The target is the HicB-like antitoxin of toxin-antitoxin system domain-containing protein from the Parcubacteria group, possibly just one domain of it.

Target sequence: MLSFVKVLNYTVKVHTAEEGGFWAEVPALPGCFTQGETIEEIAAMAKEAIECYIASLAKDGIRAPVEKKLKKQRSFFMPVEVRIRQFA

Starting minibinder: MSVVEEGRRILEDVKALIENGKNPKNALKHEEVPENPDPEERRTILRIIKRNLNIQLVQSKRLGEKYGKEEEYREFAEIIEEAIEVIEKALA

All structures and binding effects described here were computed by a prediction model, not measured in a lab.

## Trial 1: A27W+Q59R

The binder's loop residue Ala27 grazed target Phe33. Its Gln59, in helix 2, hydrogen-bonded to target Thr34, Glu48 and the Met45 backbone, and also lay against Met45. The model predicted impaired binding for the pair. It could not place the variant reliably, so neither swap could be singled out, and the starting design remained the parent.

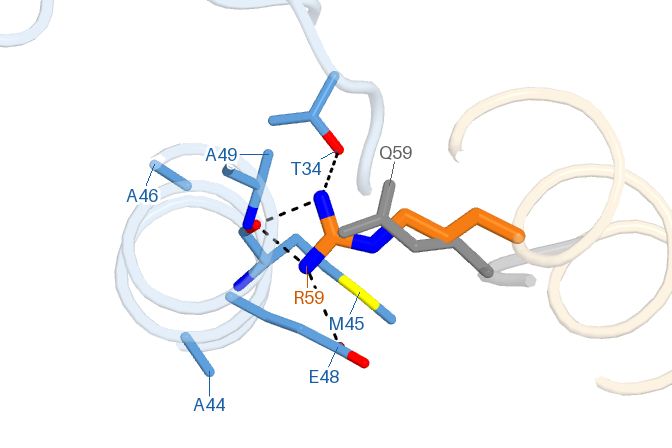
Q59R near target Thr34, Met45 and Glu48, with the old side chain gray, the new one orange and target residues blue. Dashes in these pictures mark polar contacts in a single prediction; the description keeps to bonds found in a majority of the models.

## Trial 2: E31D

Binder Glu31, in the loop, formed a salt bridge with target Lys13 but sat near the like-charged Glu25. One would expect the variant to bind about as tightly as the parent, which was kept. The shorter Asp held no lasting contact, so perhaps the attraction and repulsion had roughly cancelled.

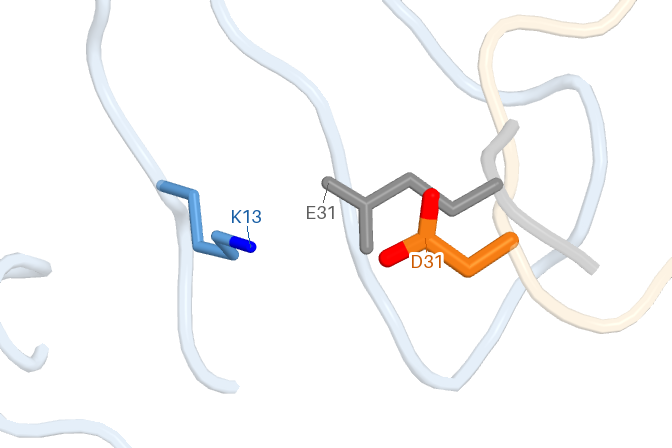
E31D beside target Lys13.

## Trial 3: Q59Y

Tyr replaced the binder's Gln59, the hydrogen-bond partner of target Thr34, Met45 and Glu48. The variant was thought less able to bind and was dropped. No dependable pose emerged, but a rigid ring would plausibly struggle to reproduce the amide's bonds.

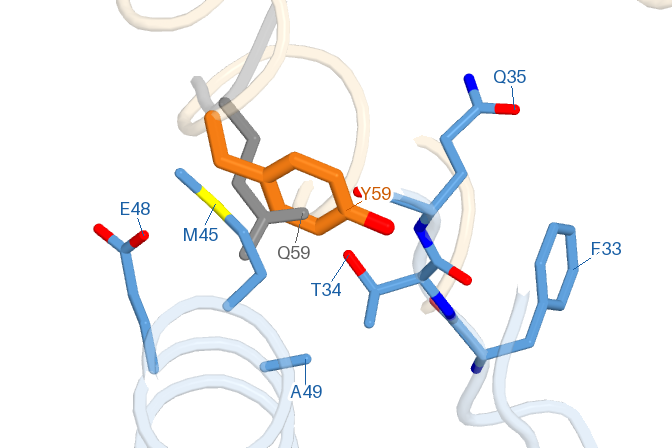
Q59Y laid onto the parent's pose, near target Thr34, Met45 and Glu48.

## Trial 4: Q59P

The same binder Gln59, bonded to target Thr34, Met45 and Glu48, became Pro. This left a weaker predicted binder, also dropped. Its placement was uncertain, though Pro offers no side-chain hydrogen bonds and tends to distort helices.

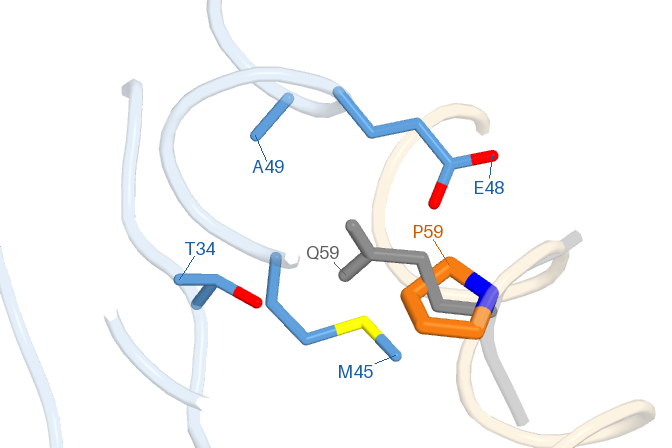
Q59P laid onto the parent's pose, near target Thr34, Met45 and Glu48.

## Trial 5: N23S+R51Q

The binder's loop residue Asn23 had no regular target partner. Its Arg51, in helix 2, lay against target Tyr53, Ser56 and Leu57, hydrogen-bonded to Ser56 and formed a salt bridge with Asp60. The model predicted greatly improved binding, and this variant became the parent.

Ser23 made no steady contact either, while Gln51 kept only the Tyr53 contact and the Ser56 bond. The pose shifted: binder His30 took over from Lys29 against target Trp23 and Phe33, and binder Glu31 bonded to the target's Gly31 backbone. Better seating of that loop may explain the gain, but neither swap was tested alone.

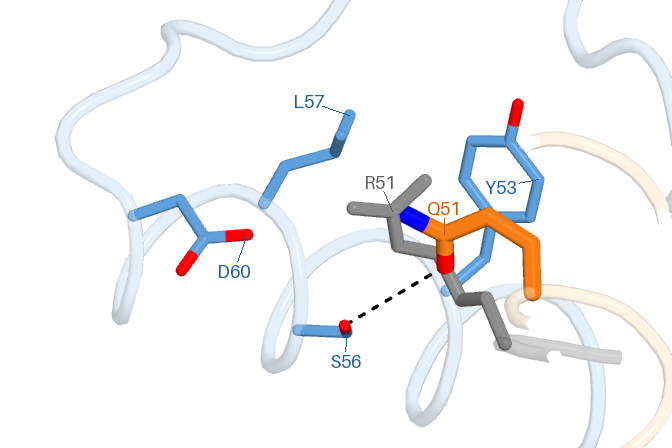
R51Q near target Tyr53, Ser56, Leu57 and Asp60.

## Trial 6: L63Y

Binder Leu63, in helix 2, rested on target Met45. One would expect the Tyr variant to bind more tightly than the parent, and it was carried forward. Tyr63 kept Met45, reached target Gln35 and hydrogen-bonded to its backbone, although binder Asn52 lost its bond to the target's Phe33 backbone. A ring with a polar tip probably suited a site where a greasy side chain adjoins a strand's backbone.

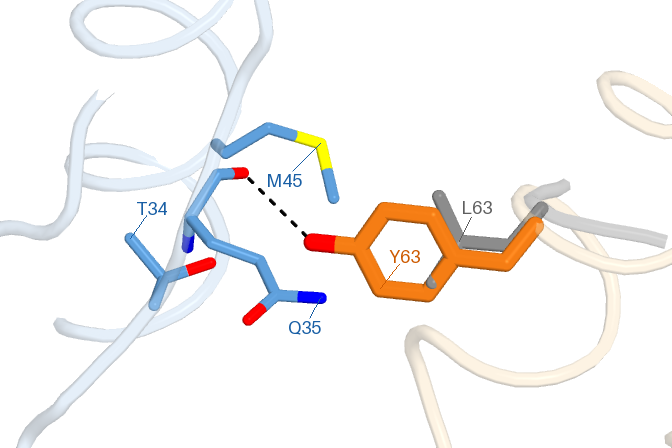
L63Y near target Thr34, Gln35 and Met45.

## Trial 7: Q51Y

Binder Gln51 touched target Tyr53 and hydrogen-bonded to Ser56. The Tyr variant was thought better able to bind and became the parent. Tyr51 spread across target Tyr53, Ser56, Leu57 and Asp60 and hydrogen-bonded to Asp60. The likely benefit was broad coverage of this helix together with an uncharged polar anchor.

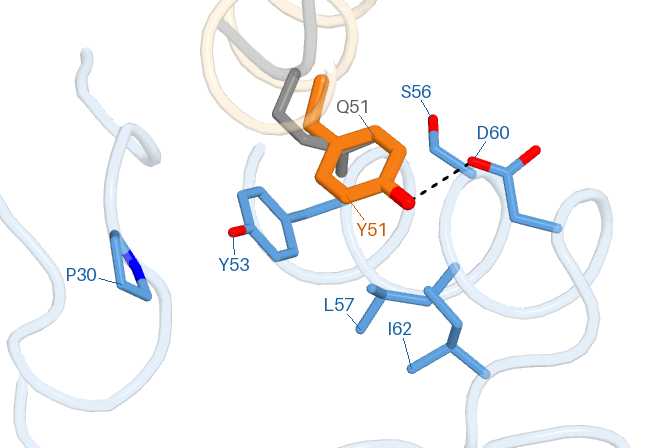
Q51Y against target Tyr53, Ser56, Leu57 and Asp60.

## Trial 8: E31D+Y51K

Binder Glu31 now touched target Pro30 and Phe33 and bonded to the Gly31 backbone, while binder Tyr51 covered the patch from Tyr53 to Asp60. The swaps left a much weaker predicted binder and were discarded.

Asp31 lost its contacts, Lys51 kept only target Tyr53, and the pose moved, taking binder His30 off target Trp23. Losing the ring was a plausible cause, but E31D had been neutral only in the earlier pose and could have contributed.

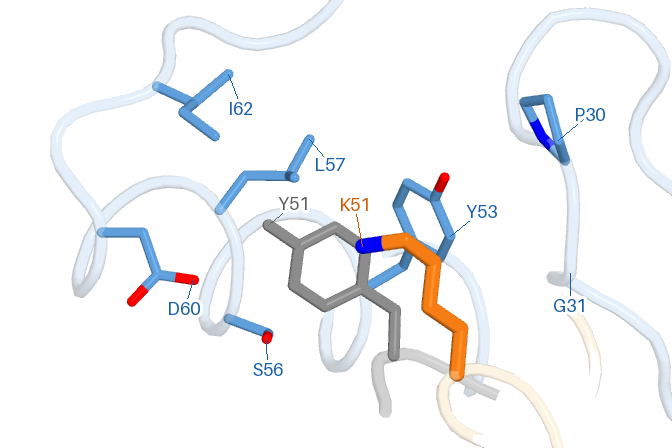
Y51K near target Tyr53, Ser56, Leu57 and Asp60.

## Trial 9: Q59R

This time the swap came alone, with binder Gln59 still bonded to target Thr34, Met45 and Glu48. The model predicted impaired binding, so the parent stayed. Arg59 kept those partners, forming a salt bridge with Glu48, and also bonded to the target's Phe33 backbone. However, binder Tyr63 lost target Gln35, and binder Val58 lost Glu48. The larger side chain seemed to fit at its neighbours' expense.

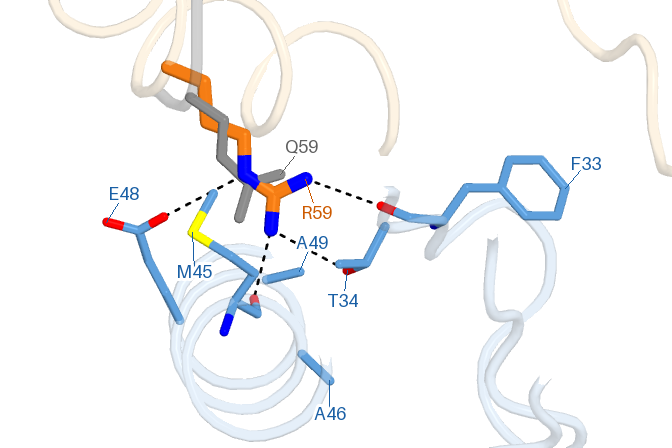
Q59R among target Phe33, Thr34, Met45 and Glu48.

## Trial 10: Y51M

Binder Tyr51 lay on target Tyr53, Ser56 and Leu57 and bonded to Asp60. One would expect the Met variant to bind more weakly, and it was not kept. Met51 still touched Tyr53, Ser56 and Leu57 but lost Asp60, suggesting that a flexible hydrophobic chain could not fully replace the ring and its hydroxyl.

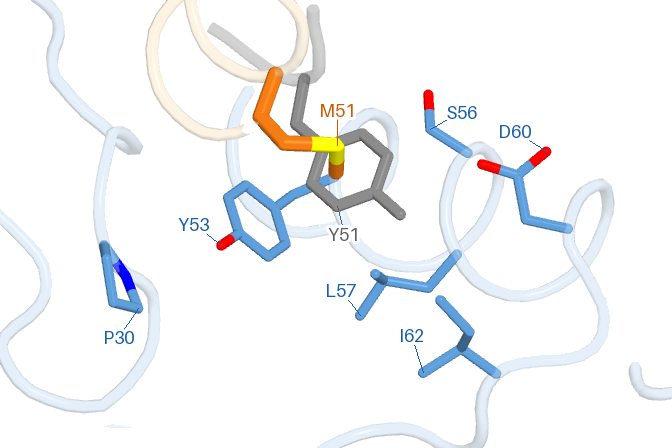
Y51M near target Tyr53, Ser56, Leu57 and Asp60.

## Trial 11: E31K

Binder Glu31 touched target Pro30 and Phe33 and bonded to the Gly31 backbone. The Lys variant was thought about as able to bind as the parent, which stayed. Lys31 retained only Pro30, so neither the negative charge nor the backbone bond appeared essential.

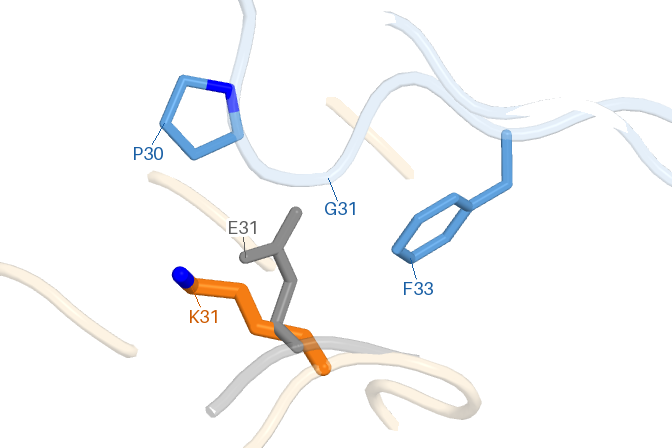
E31K near target Pro30, Gly31 and Phe33.

## Trial 12: Y51V+I55V

Binder Tyr51 reached from target Tyr53 to Asp60, and binder Ile55, a helical turn away, nestled among target Cys32, Ala49, Cys52 and Tyr53. The swaps left a far weaker predicted binder and were discarded. Val51 lost Leu57 and Asp60, and Val55 lost Cys32. Shrinking both probably left the surface underfilled, though their shares could not be separated.

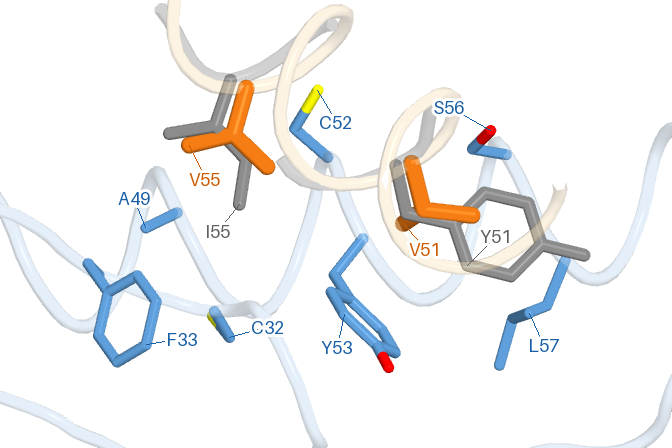
Y51V+I55V near target Cys32, Ala49, Cys52, Tyr53, Ser56 and Leu57.

## Trial 13: Y67K

Binder Tyr67, in helix 2, hydrogen-bonded to target Glu37. The model predicted essentially unaltered binding with Lys, and the parent was retained. Lys67 only brushed target Gln35 and Glu37, which suggested that the original bond contributed little.

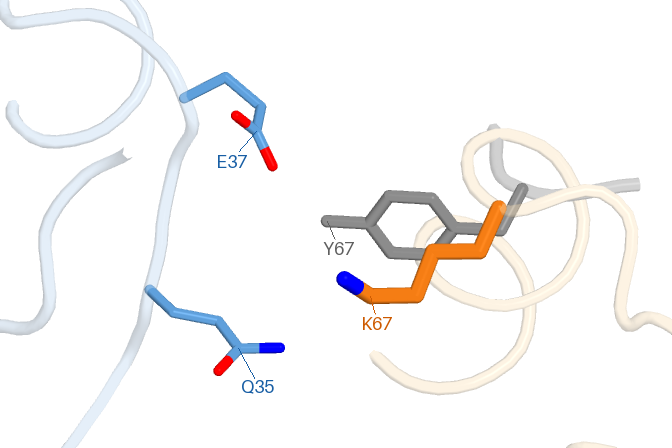
Y67K near target Gln35 and Glu37.

## Trial 14: R62F

Binder Arg62, in helix 2, leaned on target Met45 and formed a salt bridge with Glu48. One would expect the Phe variant to bind about as tightly, and the parent stayed. Phe62 lay against target Glu41 and Met45, while binder Lys66 gained a salt bridge to target Glu37. These contacts may have offset the lost charge pair.

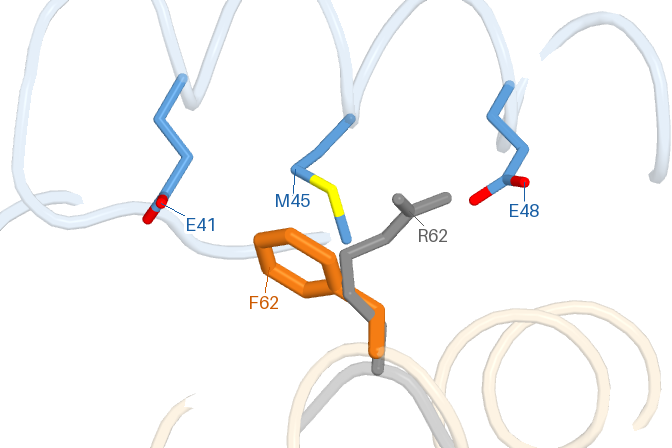
R62F near target Glu41, Met45 and Glu48.

## Trial 15: S23R+R74E

Neither the binder's Ser23, in the loop, nor its Arg74, in helix 3, held any lasting target contact. The variant was thought far less able to bind and was dropped. Arg23 and Glu74 made no steady contacts either, so the interface offered no explanation. An effect on the binder's own fold was possible.

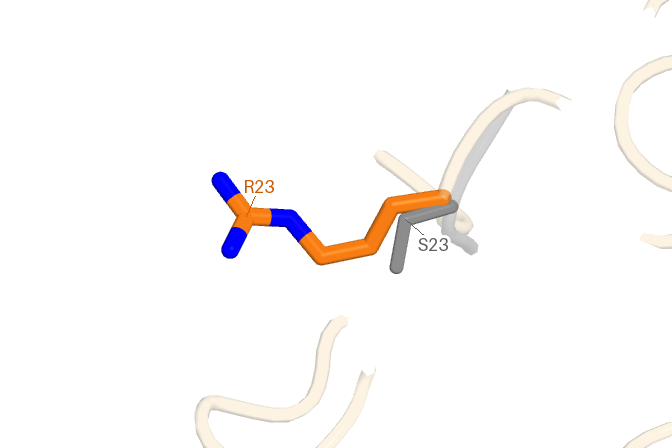
S23R with the old binder laid onto the new pose and no target residue close enough to draw.

## Trial 16: K66M

Binder Lys66, in helix 2, formed a salt bridge with target Glu41. Met left a roughly equal predicted binder and was not adopted. It settled against target Gly36 and Glu37 instead, so the salt bridge seemed replaceable.

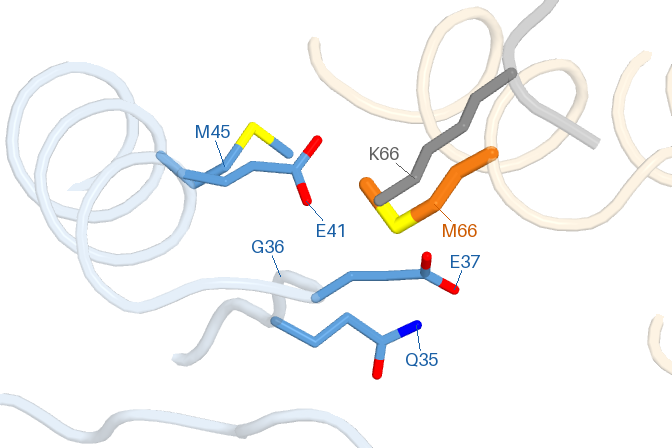
K66M near target Gly36, Glu37 and Glu41.

## Trial 17: I55T+V58M

Binder Ile55 sat among target Cys32, Ala49, Cys52 and Tyr53, and binder Val58, also in helix 2, touched Glu48. The model predicted impaired binding, and the parent stayed. Thr55 kept only Ala49, while Met58 kept Glu48 and added Cys52. A small polar residue in a hydrophobic pocket was the likelier cause, though it was not tested alone.

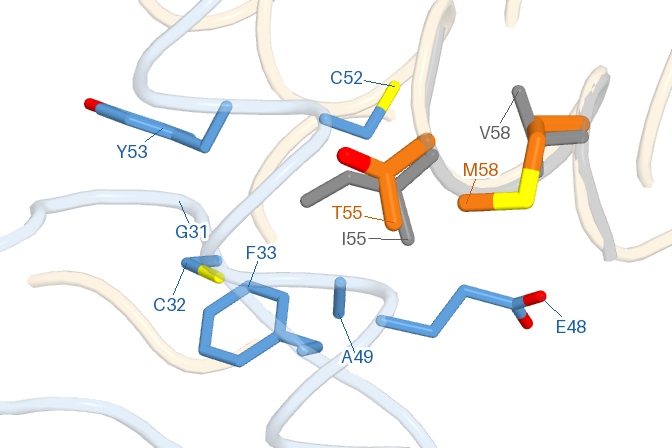
I55T+V58M near target Cys32, Glu48, Ala49, Cys52 and Tyr53.

## Trial 18: Y51M+I55W

Binder Tyr51 covered target Tyr53, Ser56, Leu57 and Asp60, and binder Ile55 filled the neighbouring pocket by Ala49 and Cys52. One would expect this variant to bind far more weakly, and it was discarded. The model found no trustworthy pose. Y51M alone had cost less, which suggested that Trp55 added to the damage, probably by being too bulky.

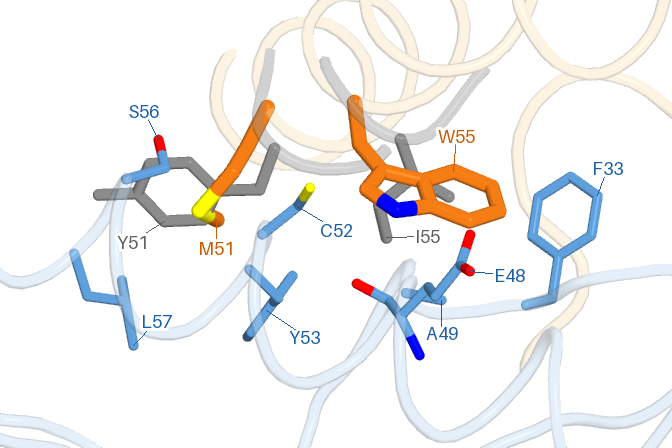
Y51M+I55W near target Ala49, Cys52, Tyr53, Ser56 and Leu57.

## The overall best design

The best design came from trial 7 and carried N23S+R51Y+L63Y relative to the start. It had a confidently modelled interface and was predicted to bind far better than the starting minibinder.

Final sequence: MSVVEEGRRILEDVKALIENGKSPKNALKHEEVPENPDPEERRTILRIIKYNLNIQLVQSKRYGEKYGKEEEYREFAEIIEEAIEVIEKALA

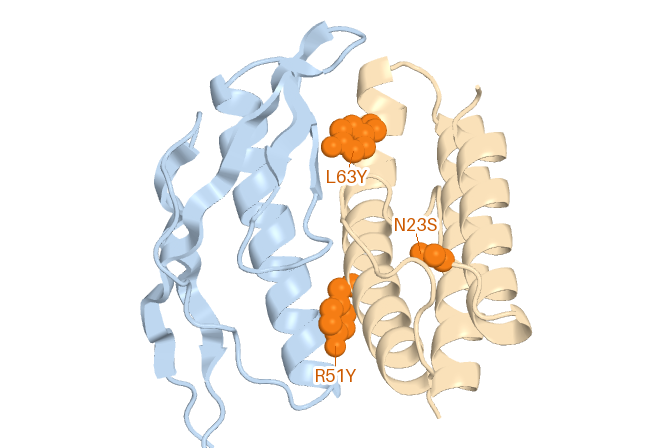
The final complex, with the target pale blue, the binder pale orange and side chains that differ from the start as orange spheres.

## What this target wants from a binder

The predictions favored an interface carried by binder positions 51, 55, 59 and 63, along one face of helix 2. They preferred Tyr at 51, covering target Tyr53, Ser56 and Leu57 and bonding to Asp60, and Tyr at 63, spanning target Met45 and Gln35. Gln at 59, linking target Thr34, Met45 and Glu48, outdid Arg, Tyr and Pro. Position 55 appeared to need a medium-sized hydrophobe such as Ile, although it was only changed alongside other swaps.

In the binder's loop, the favored pose put His30 against target Trp23 and Phe33. Binder positions 31, 62, 66 and 67 tolerated changes in charge without predicted gain, so their salt bridges and hydrogen bonds looked individually dispensable.

The predictions argued against giving up either Tyr51 or Gln59, and against shrinking, enlarging or adding polarity at 55. They also disfavored S23R+R74E, a reminder that residues without target contacts were not necessarily free to change.